# A nanobody against a TIGR02594 family protein

A histidine sits on a strand of the TIGR02594 family protein from Hyphomicrobiales, with an isoleucine and acidic side chains nearby. Its ring offers both hydrogen bonds and a flat face for packing, and the starting nanobody meets it with CDR2. The structures and binding effects described here are all predictions, and none has been measured.

Target sequence: MADPVWLREAERHLGTREWPGRRHNPSVVTFFAKAGFAGIRDDETPWCAAFVNAVLANIHLPTTGKLTARSFLNWGKPISSAERGAIAVFRRGLSTWQGHVGFVLEADATHIILLGGNQSNAVTKAGYPRSKLLGLRWPSAS

Starting nanobody: QVQLVESGGGLVQAEGSLRLSCLVSGDFFDNALLGWYRQAPGKQREFVARIISPSSTKYADSVRGRFTISKDNSKKTLYLQMGSLQPEDTAVYYCRLDAVRDYWGQGTQVTVSS

Co-folded model of the target and the binder:
């Protein structure tokens, strides 16, 4: 009945965004630090994976230790259904190495709605086509 | 920072058509959950339609087959094409964007006369 603790933690960050211009939002910079990358002090570096890793770190679950979205393809256990709270990895355009990653909120036959970072430069809810889905993951230790 | 402005409402005869527009200023339009809700006098606000993309739409049963939701990302505008209108469709229609929170427009009145 209750949402997974990692999803509840992710939801606390809805609305966190990059700041315009040369200023950097300390909250986005903190996502990098929590993900293990304290040397990154700007909010223009792609941060969807940093956000997911920061959420996991905040509740003491294993992280990927990496800033790449596709690092989550080896994280946790694979699942076949877009369950609320799953971590979903998507392909970006035609790239064979870039991706996007976030937490599943809901899904229909063609799209999955993610709570994710670096979506329109913020932590938001946004829809992604299932045709670009690379994998769905769930924490192995519960 | 996000504003939604509806237009296109008015008085129309039963079986007529109207097209509502919702212009979104600010962030989040392209991949956000966008939708239309309506509120008739003395009733609660009810869901009408939602869109993520042309292949991801949802409609209330009462409007399925008569209304079509669409959007134009270049114009940041959400549309509701309403056909075969009936007096029961009389309501204030609200545009909604769900991204970091719910954002609502001020509403546009649709009145369907017999």
């Amino acid at each position: 009945m209750a949402d997974p603790v990692w999803l509840r933690e992710a939801e606390r960050h809805l609305g966190t965004r990059e700041w315009p211009g040369r200023r950097h939002n300390p909250s986005v910079v903190t996502f990098f630090a929590k993900a293990g990358f304290a040397g990154i002090r700007d909010d223009e570096t792609p941060w969807c994976a940093a956000f997911v890793n920061a959420v996991l770190a905040n509740i003491h679950l294993p992280t990927t230790g990496k800033l790449t979205a596709r690092s989550f393809l080896n994280w946790g256990k694979p699942i076949s259904s877009a369950e609320r709270g799953a971590i979903a990895v998507f392909r970006r355009g035609l790239s064979t190495w870039q991706g996007h990653v976030g937490f599943v909120l809901e899904a229909d036959a063609t799209h999955i709605i993610l709570l994710g970072g670096n979506q329109s430069n913020a932590v938001t809810k946004a829809g992604y086509p299932r045709s670009k889905l690379l994998g769905l993951r769930w924490p192995s230790a519960s | 920072q996000v504003q939604l402005v509806e237009s296109g409402g008015g008085l129309v005869q039963a079986e007529g058509s109207l097209r509502l527009s919702c212009l979104v200023s600010g962030d989040f339009f392209d991949n956000a959950l966008l939708g239309w809700y309506r509120q008739a006098p003395g009733k609660q606000r009810e869901f009408v339609a939602r869109i993520i993309s042309p292949s991801s739409t949802k409609y209330a049963d009462s409007v399925r087959g008569r209304f079509t939701i669409s959007k134009d990302n270049s114009k940041k505008t959400l549309y509701l094409q309403m056909g075969s209108l009936q007096p029961e469709d009389t309501a204030v229609y609200y545009c909604r964007l769900d991204a970091v929170r719910d954002y609502w427009g001020q509403g546009t009145q649709v009145t369907v006369s017999s």

Residues are numbered sequentially along each chain, without an antibody numbering scheme.

## CDR1, CDR2 and the surface around target H111

The first trial makes the substitution N31T in CDR1, where the asparagine's backbone hydrogen-bonds to that of target G127. The variant is predicted to bind more weakly than the starting design and is dropped. It has no reliable placement on the target, but a β-branched threonine may suit the local backbone less well.

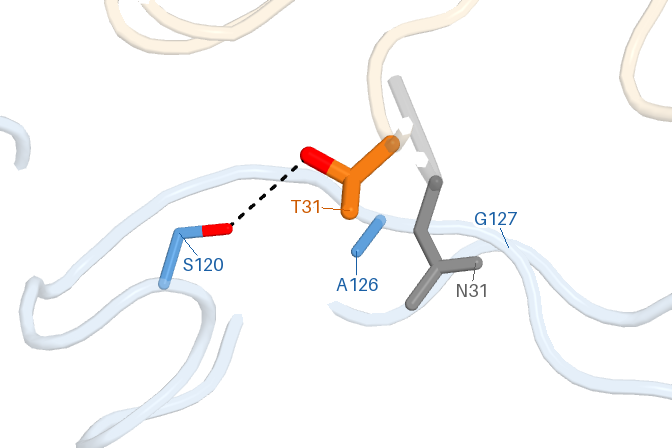
N31T beside target S120, A126 and G127, with the old side chain gray, the new one orange and target residues blue. Each close-up shows one of several predicted models, with close polar atoms joined by dashes; some don't hold up in repeat predictions, and the text doesn't count them.

S56L replaces a CDR2 serine that hydrogen-bonds to target D108 and rests against H111. Predicted affinity falls, so serine stays. The new contacts are uncertain, though leucine may be too bulky for this polar edge.

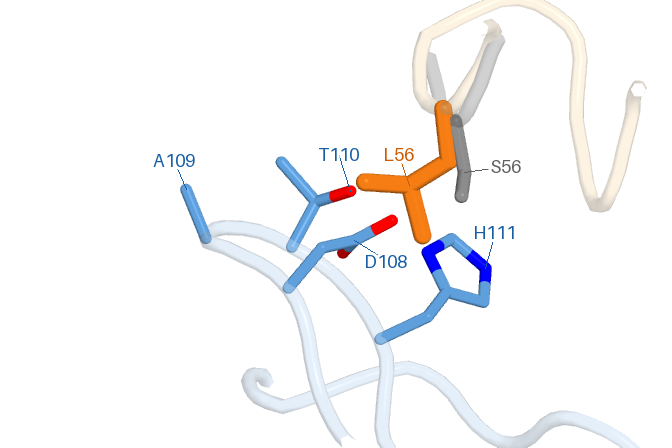
S56L laid onto the earlier design's pose, near target D108, T110 and H111.

The next trial pairs N31S, opposite target G127, with S53Q, which replaces a CDR2 serine hydrogen-bonded to target H111. The pair is predicted to be strongly deleterious and is discarded. No dependable binding geometry emerges, and the effects of the two substitutions cannot be separated.

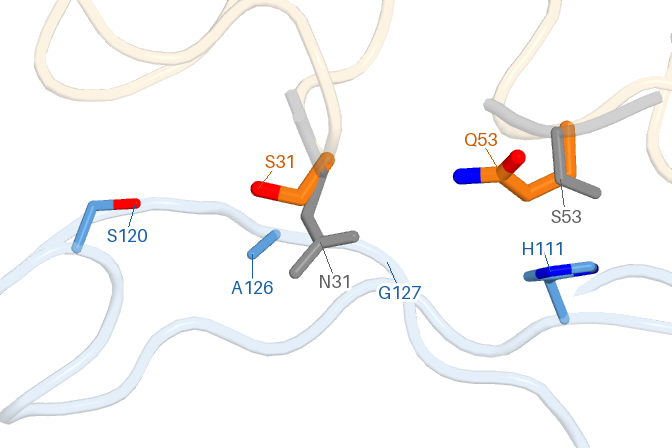
N31S and S53Q with target H111, S120, A126 and G127.

S53P alone also removes the hydroxyl that bonds to target H111. It is expected to reduce affinity greatly and is not kept. The complex cannot be modelled with confidence, but proline's ring may force an unsuitable shape on the loop.

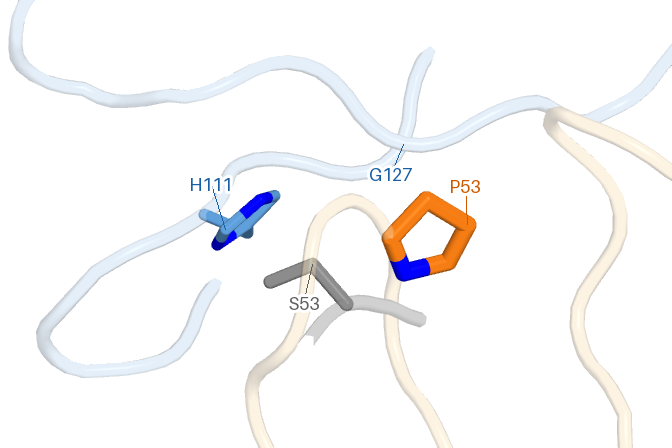
S53P laid onto the earlier design's pose, beside target H111 and G127.

S55L and A99P alter residues that interact through backbone hydrogen bonds, CDR2's S55 with target T110 and CDR3's A99 with target K125. Predicted affinity falls sharply, and neither is retained. The binding mode is unresolved. Proline lacks an amide hydrogen and could disturb the pairing with K125, although the leucine may also contribute.

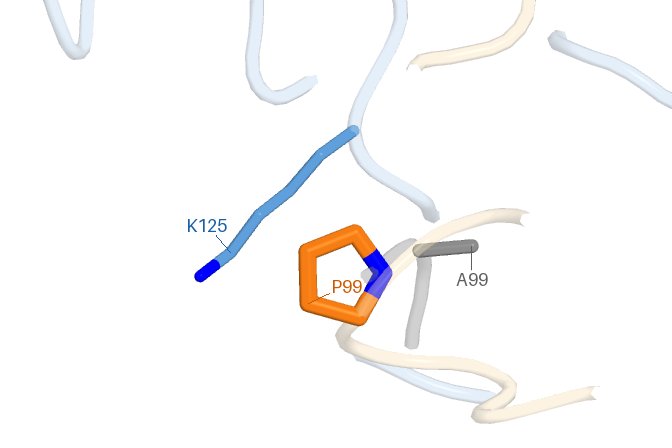
A99P next to target K125.

S53A and S56R together replace the binder serines that touch target H111, the latter also bonded to D108. This variant is predicted to bind much more weakly and is set aside. It finds no convincing position, so the contacts offer no explanation. Placing arginine near the target's acidic residues is evidently not enough in this combination.

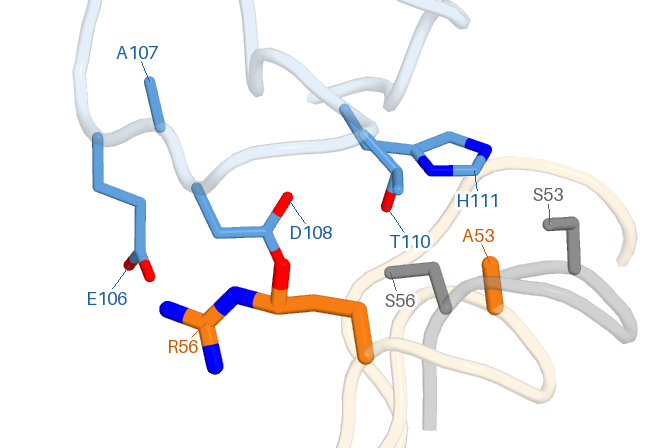
S53A and S56R near target E106, D108, T110 and H111.

I52Q changes the CDR2 isoleucine that lies against target H111 and I113. Predicted affinity drops steeply, and isoleucine stays. The variant's contacts are unclear, but a polar amide is probably a poor cover for this largely nonpolar patch.

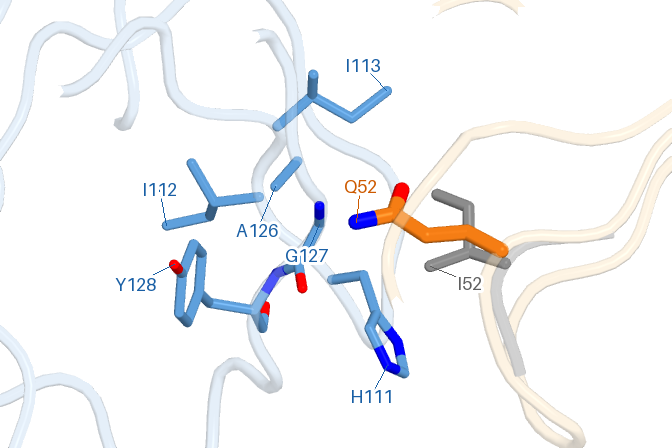
I52Q laid onto the earlier design's pose, among target residues including H111, I113 and G127.

I52M puts methionine at the same contact with target H111 and I113. It is predicted to be deleterious, though less so than glutamine, and is also dropped. Again no trustworthy placement results. The two trials suggest that hydrophobicity helps and that isoleucine's compact, branched shape matters too.

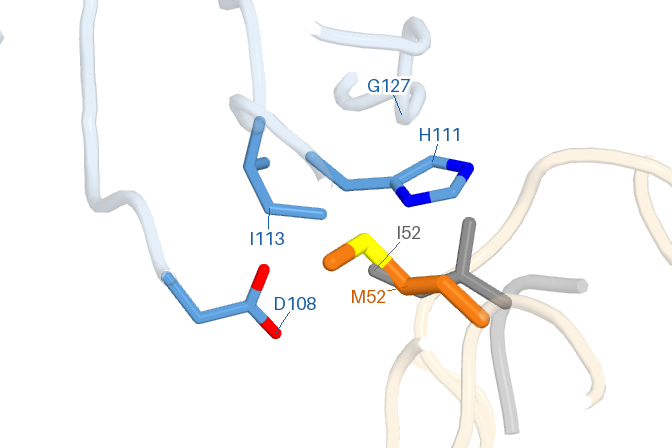
I52M with target D108, H111, I113 and G127.

S53G removes the binder side chain that hydrogen-bonds to target H111. The substitution is predicted to be roughly neutral, and the starting nanobody remains the best design so far. Glycine makes no lasting contact, so the serine's bond appears dispensable. The penalty for proline therefore more likely reflects its rigidity or bulk than the missing hydroxyl.

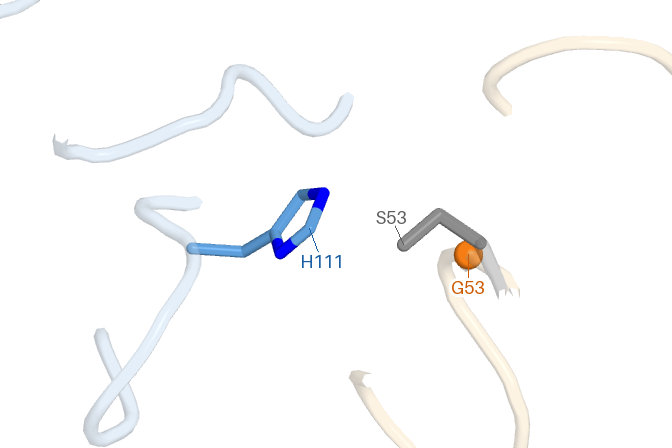
S53G beside target H111.

## CDR3, CDR1 and the strand through target T124

V100S replaces a CDR3 valine that sits against target G15 and T124. Predicted affinity rises sharply, making this the best design so far. S100 forms a backbone hydrogen bond with T124, while binder A99 loses its backbone pairing with target K125. In CDR1, F28 gains packing against target K125 and A126, and N31 adds a hydrogen bond to the backbone of target G127. The smaller, polar residue may let both loops settle more favorably along the strand.

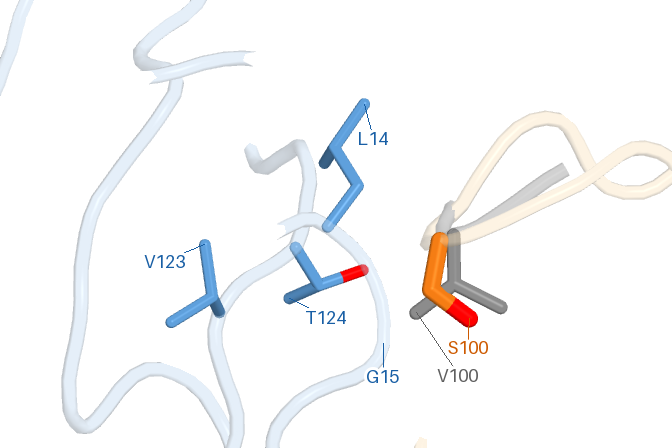
V100S with target L14, G15, V123 and T124.

On that background, F29Y adds a hydroxyl to a CDR1 phenylalanine with no consistent target contact. The variant is predicted to bind more tightly and is carried forward. Y29 lies against target S120, T124 and A126, and hydrogen-bonds to T124 and the backbone of K125. Binder F28 gives up its packing with S120, T124 and K125, while binder D27 gains a salt bridge to target R17. Tyrosine probably suits this partly polar surface because it can both cover it and bond to it.

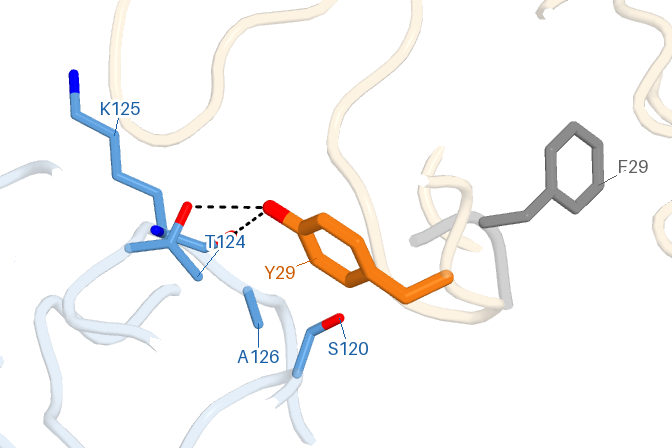
F29Y against target S120, T124, K125 and A126.

The following trial combines L33V and A99Y. CDR1's L33 contacts target I113 and A126, whereas CDR3's A99 now only grazes target L14, T124 and K125. The pair is expected to reduce affinity greatly and is rejected. V33 reaches I113 but not A126. Y99 presses against T124 and restores backbone pairing with K125, yet binder Y29 loses its packing with T124 and A126, and S100 loses its bond to T124. The new ring may compete with Y29, although the shorter valine could share the blame.

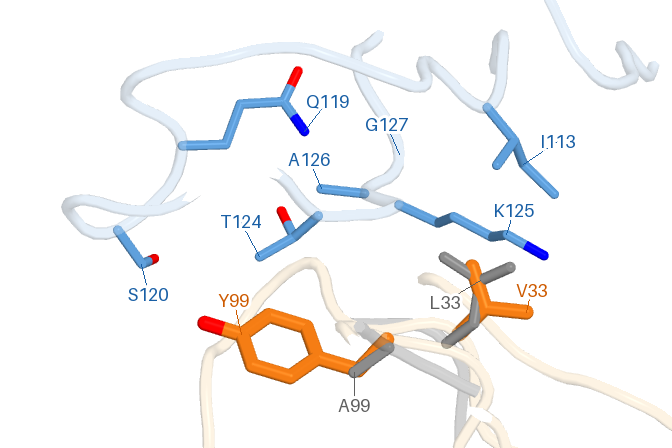
L33V and A99Y with target residues including I113, T124, K125 and A126.

## The rim at target T110 and the charged contacts

F28Y and S56G come together. CDR1's F28 has no persistent target contact at this stage, while CDR2's S56 still bonds to target D108 and leans on H111. The combination is predicted to be beneficial and becomes the best design so far. Y28 makes no stable contact either, G56 just brushes target T110 and H111, and binder S55 loses its backbone bond to T110. These contacts do not explain the gain. Glycine might ease the CDR2 turn, but neither substitution can be credited alone.

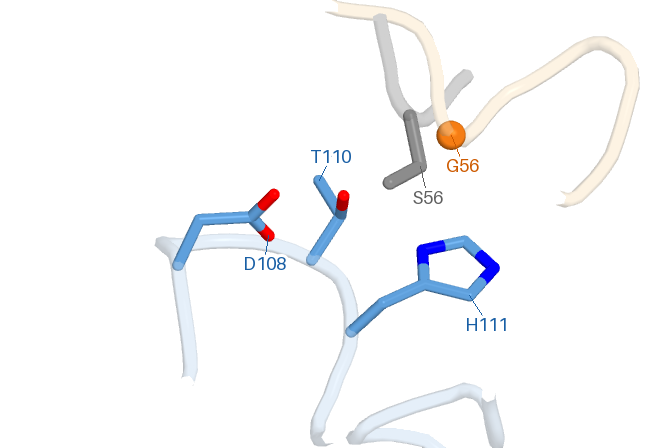
S56G near target D108, T110 and H111.

S55D and D98S add an acidic group to CDR2 and remove one from CDR3. Beforehand, S55 lightly touches target T110 and H111, and D98 lies against target K125 in a salt bridge. Predicted affinity falls, so both are left behind. D55 recovers the backbone bond to T110, but S98 scarcely reaches K125, and binder R50 loses its salt bridge to target E106. The lost charge pairs plausibly outweigh the recovered bond, though each substitution's share is unknown.

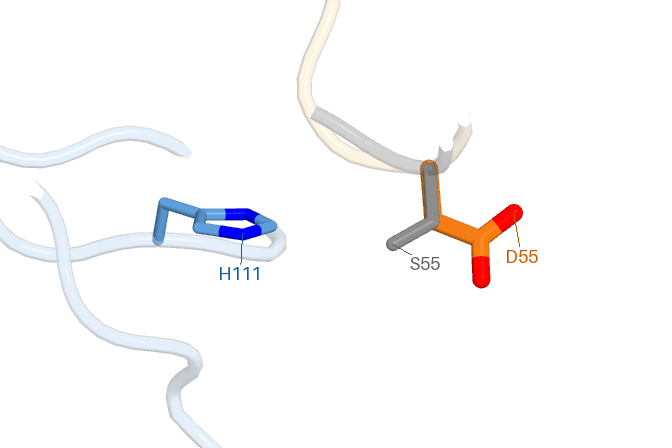
S55D beside target H111.

## The backbone edge at target K125 and G127

N31H replaces the CDR1 asparagine, which now bonds to the backbone of target G127 through both its main chain and its side chain. The variant is predicted to bind far more weakly, and asparagine stays. No clear bound arrangement emerges. Taken with the threonine result, this suggests that asparagine's particular size and geometry matter more than polarity alone.

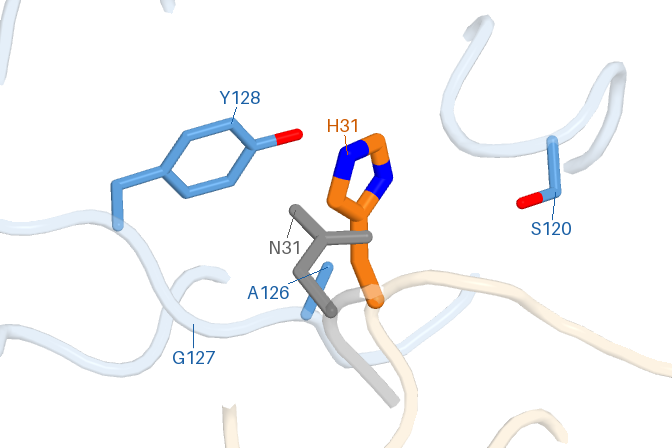
N31H with target S120, A126, G127 and Y128.

A99W puts tryptophan in place of the CDR3 alanine that skims target L14, T124 and K125. It is predicted to be strongly deleterious and is not adopted. W99 packs against T124 and pairs with the backbone of K125, and binder S55 regains its bond to target T110. However, binder Y29 loses its packing with target T124 and A126 and its bond to the K125 backbone. This echoes A99Y without a second substitution, supporting the inference that a large ring here displaces Y29.

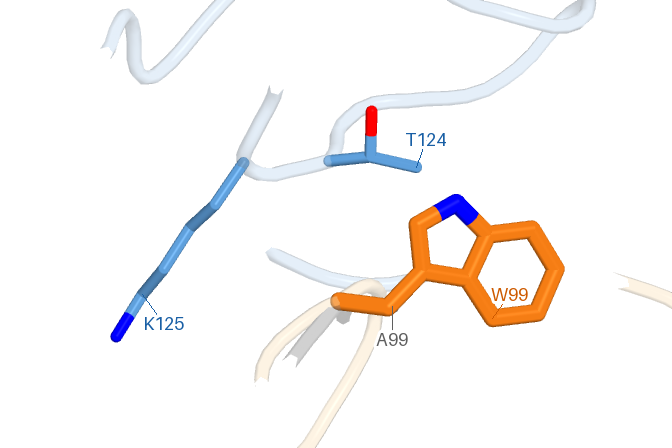
A99W against target T124 and K125.

## The whole interface

The best design overall carries F28Y, F29Y, S56G and V100S. It is predicted to bind much more tightly than the starting nanobody, and its interface is modelled with confidence.

Final nanobody: QVQLVESGGGLVQAEGSLRLSCLVSGDYYDNALLGWYRQAPGKQREFVARIISPSGTKYADSVRGRFTISKDNSKKTLYLQMGSLQPEDTAVYYCRLDASRDYWGQGTQVTVSS

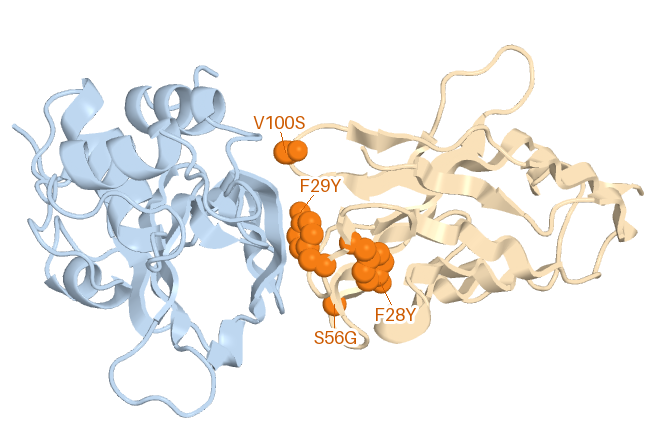
The final complex, with the target pale blue, the binder pale orange and the side chains that differ from the start as orange spheres.

Along the target strand from T124 to G127, the predictions favor a binder that combines packing with hydrogen bonds to the backbone. That means tyrosine at binder position 29, asparagine at 31 and a small serine at 100. Over target I113, they favor the branched hydrophobic side chains of binder L33 and I52, with I52 also covering target H111. The favored design keeps its charge pairs as well, binder R50 with target E106 and D108, and binder D98 with target K125.

Small residues suit the CDR2 turn: serine or glycine at 53, and glycine at 56, tested only alongside F28Y. The predictions argue against proline at 53, leucine at 56, glutamine or methionine at 52, and threonine or histidine at 31. They also favor keeping alanine at 99, where large aromatic rings appear to gain their own contacts at the expense of binder Y29.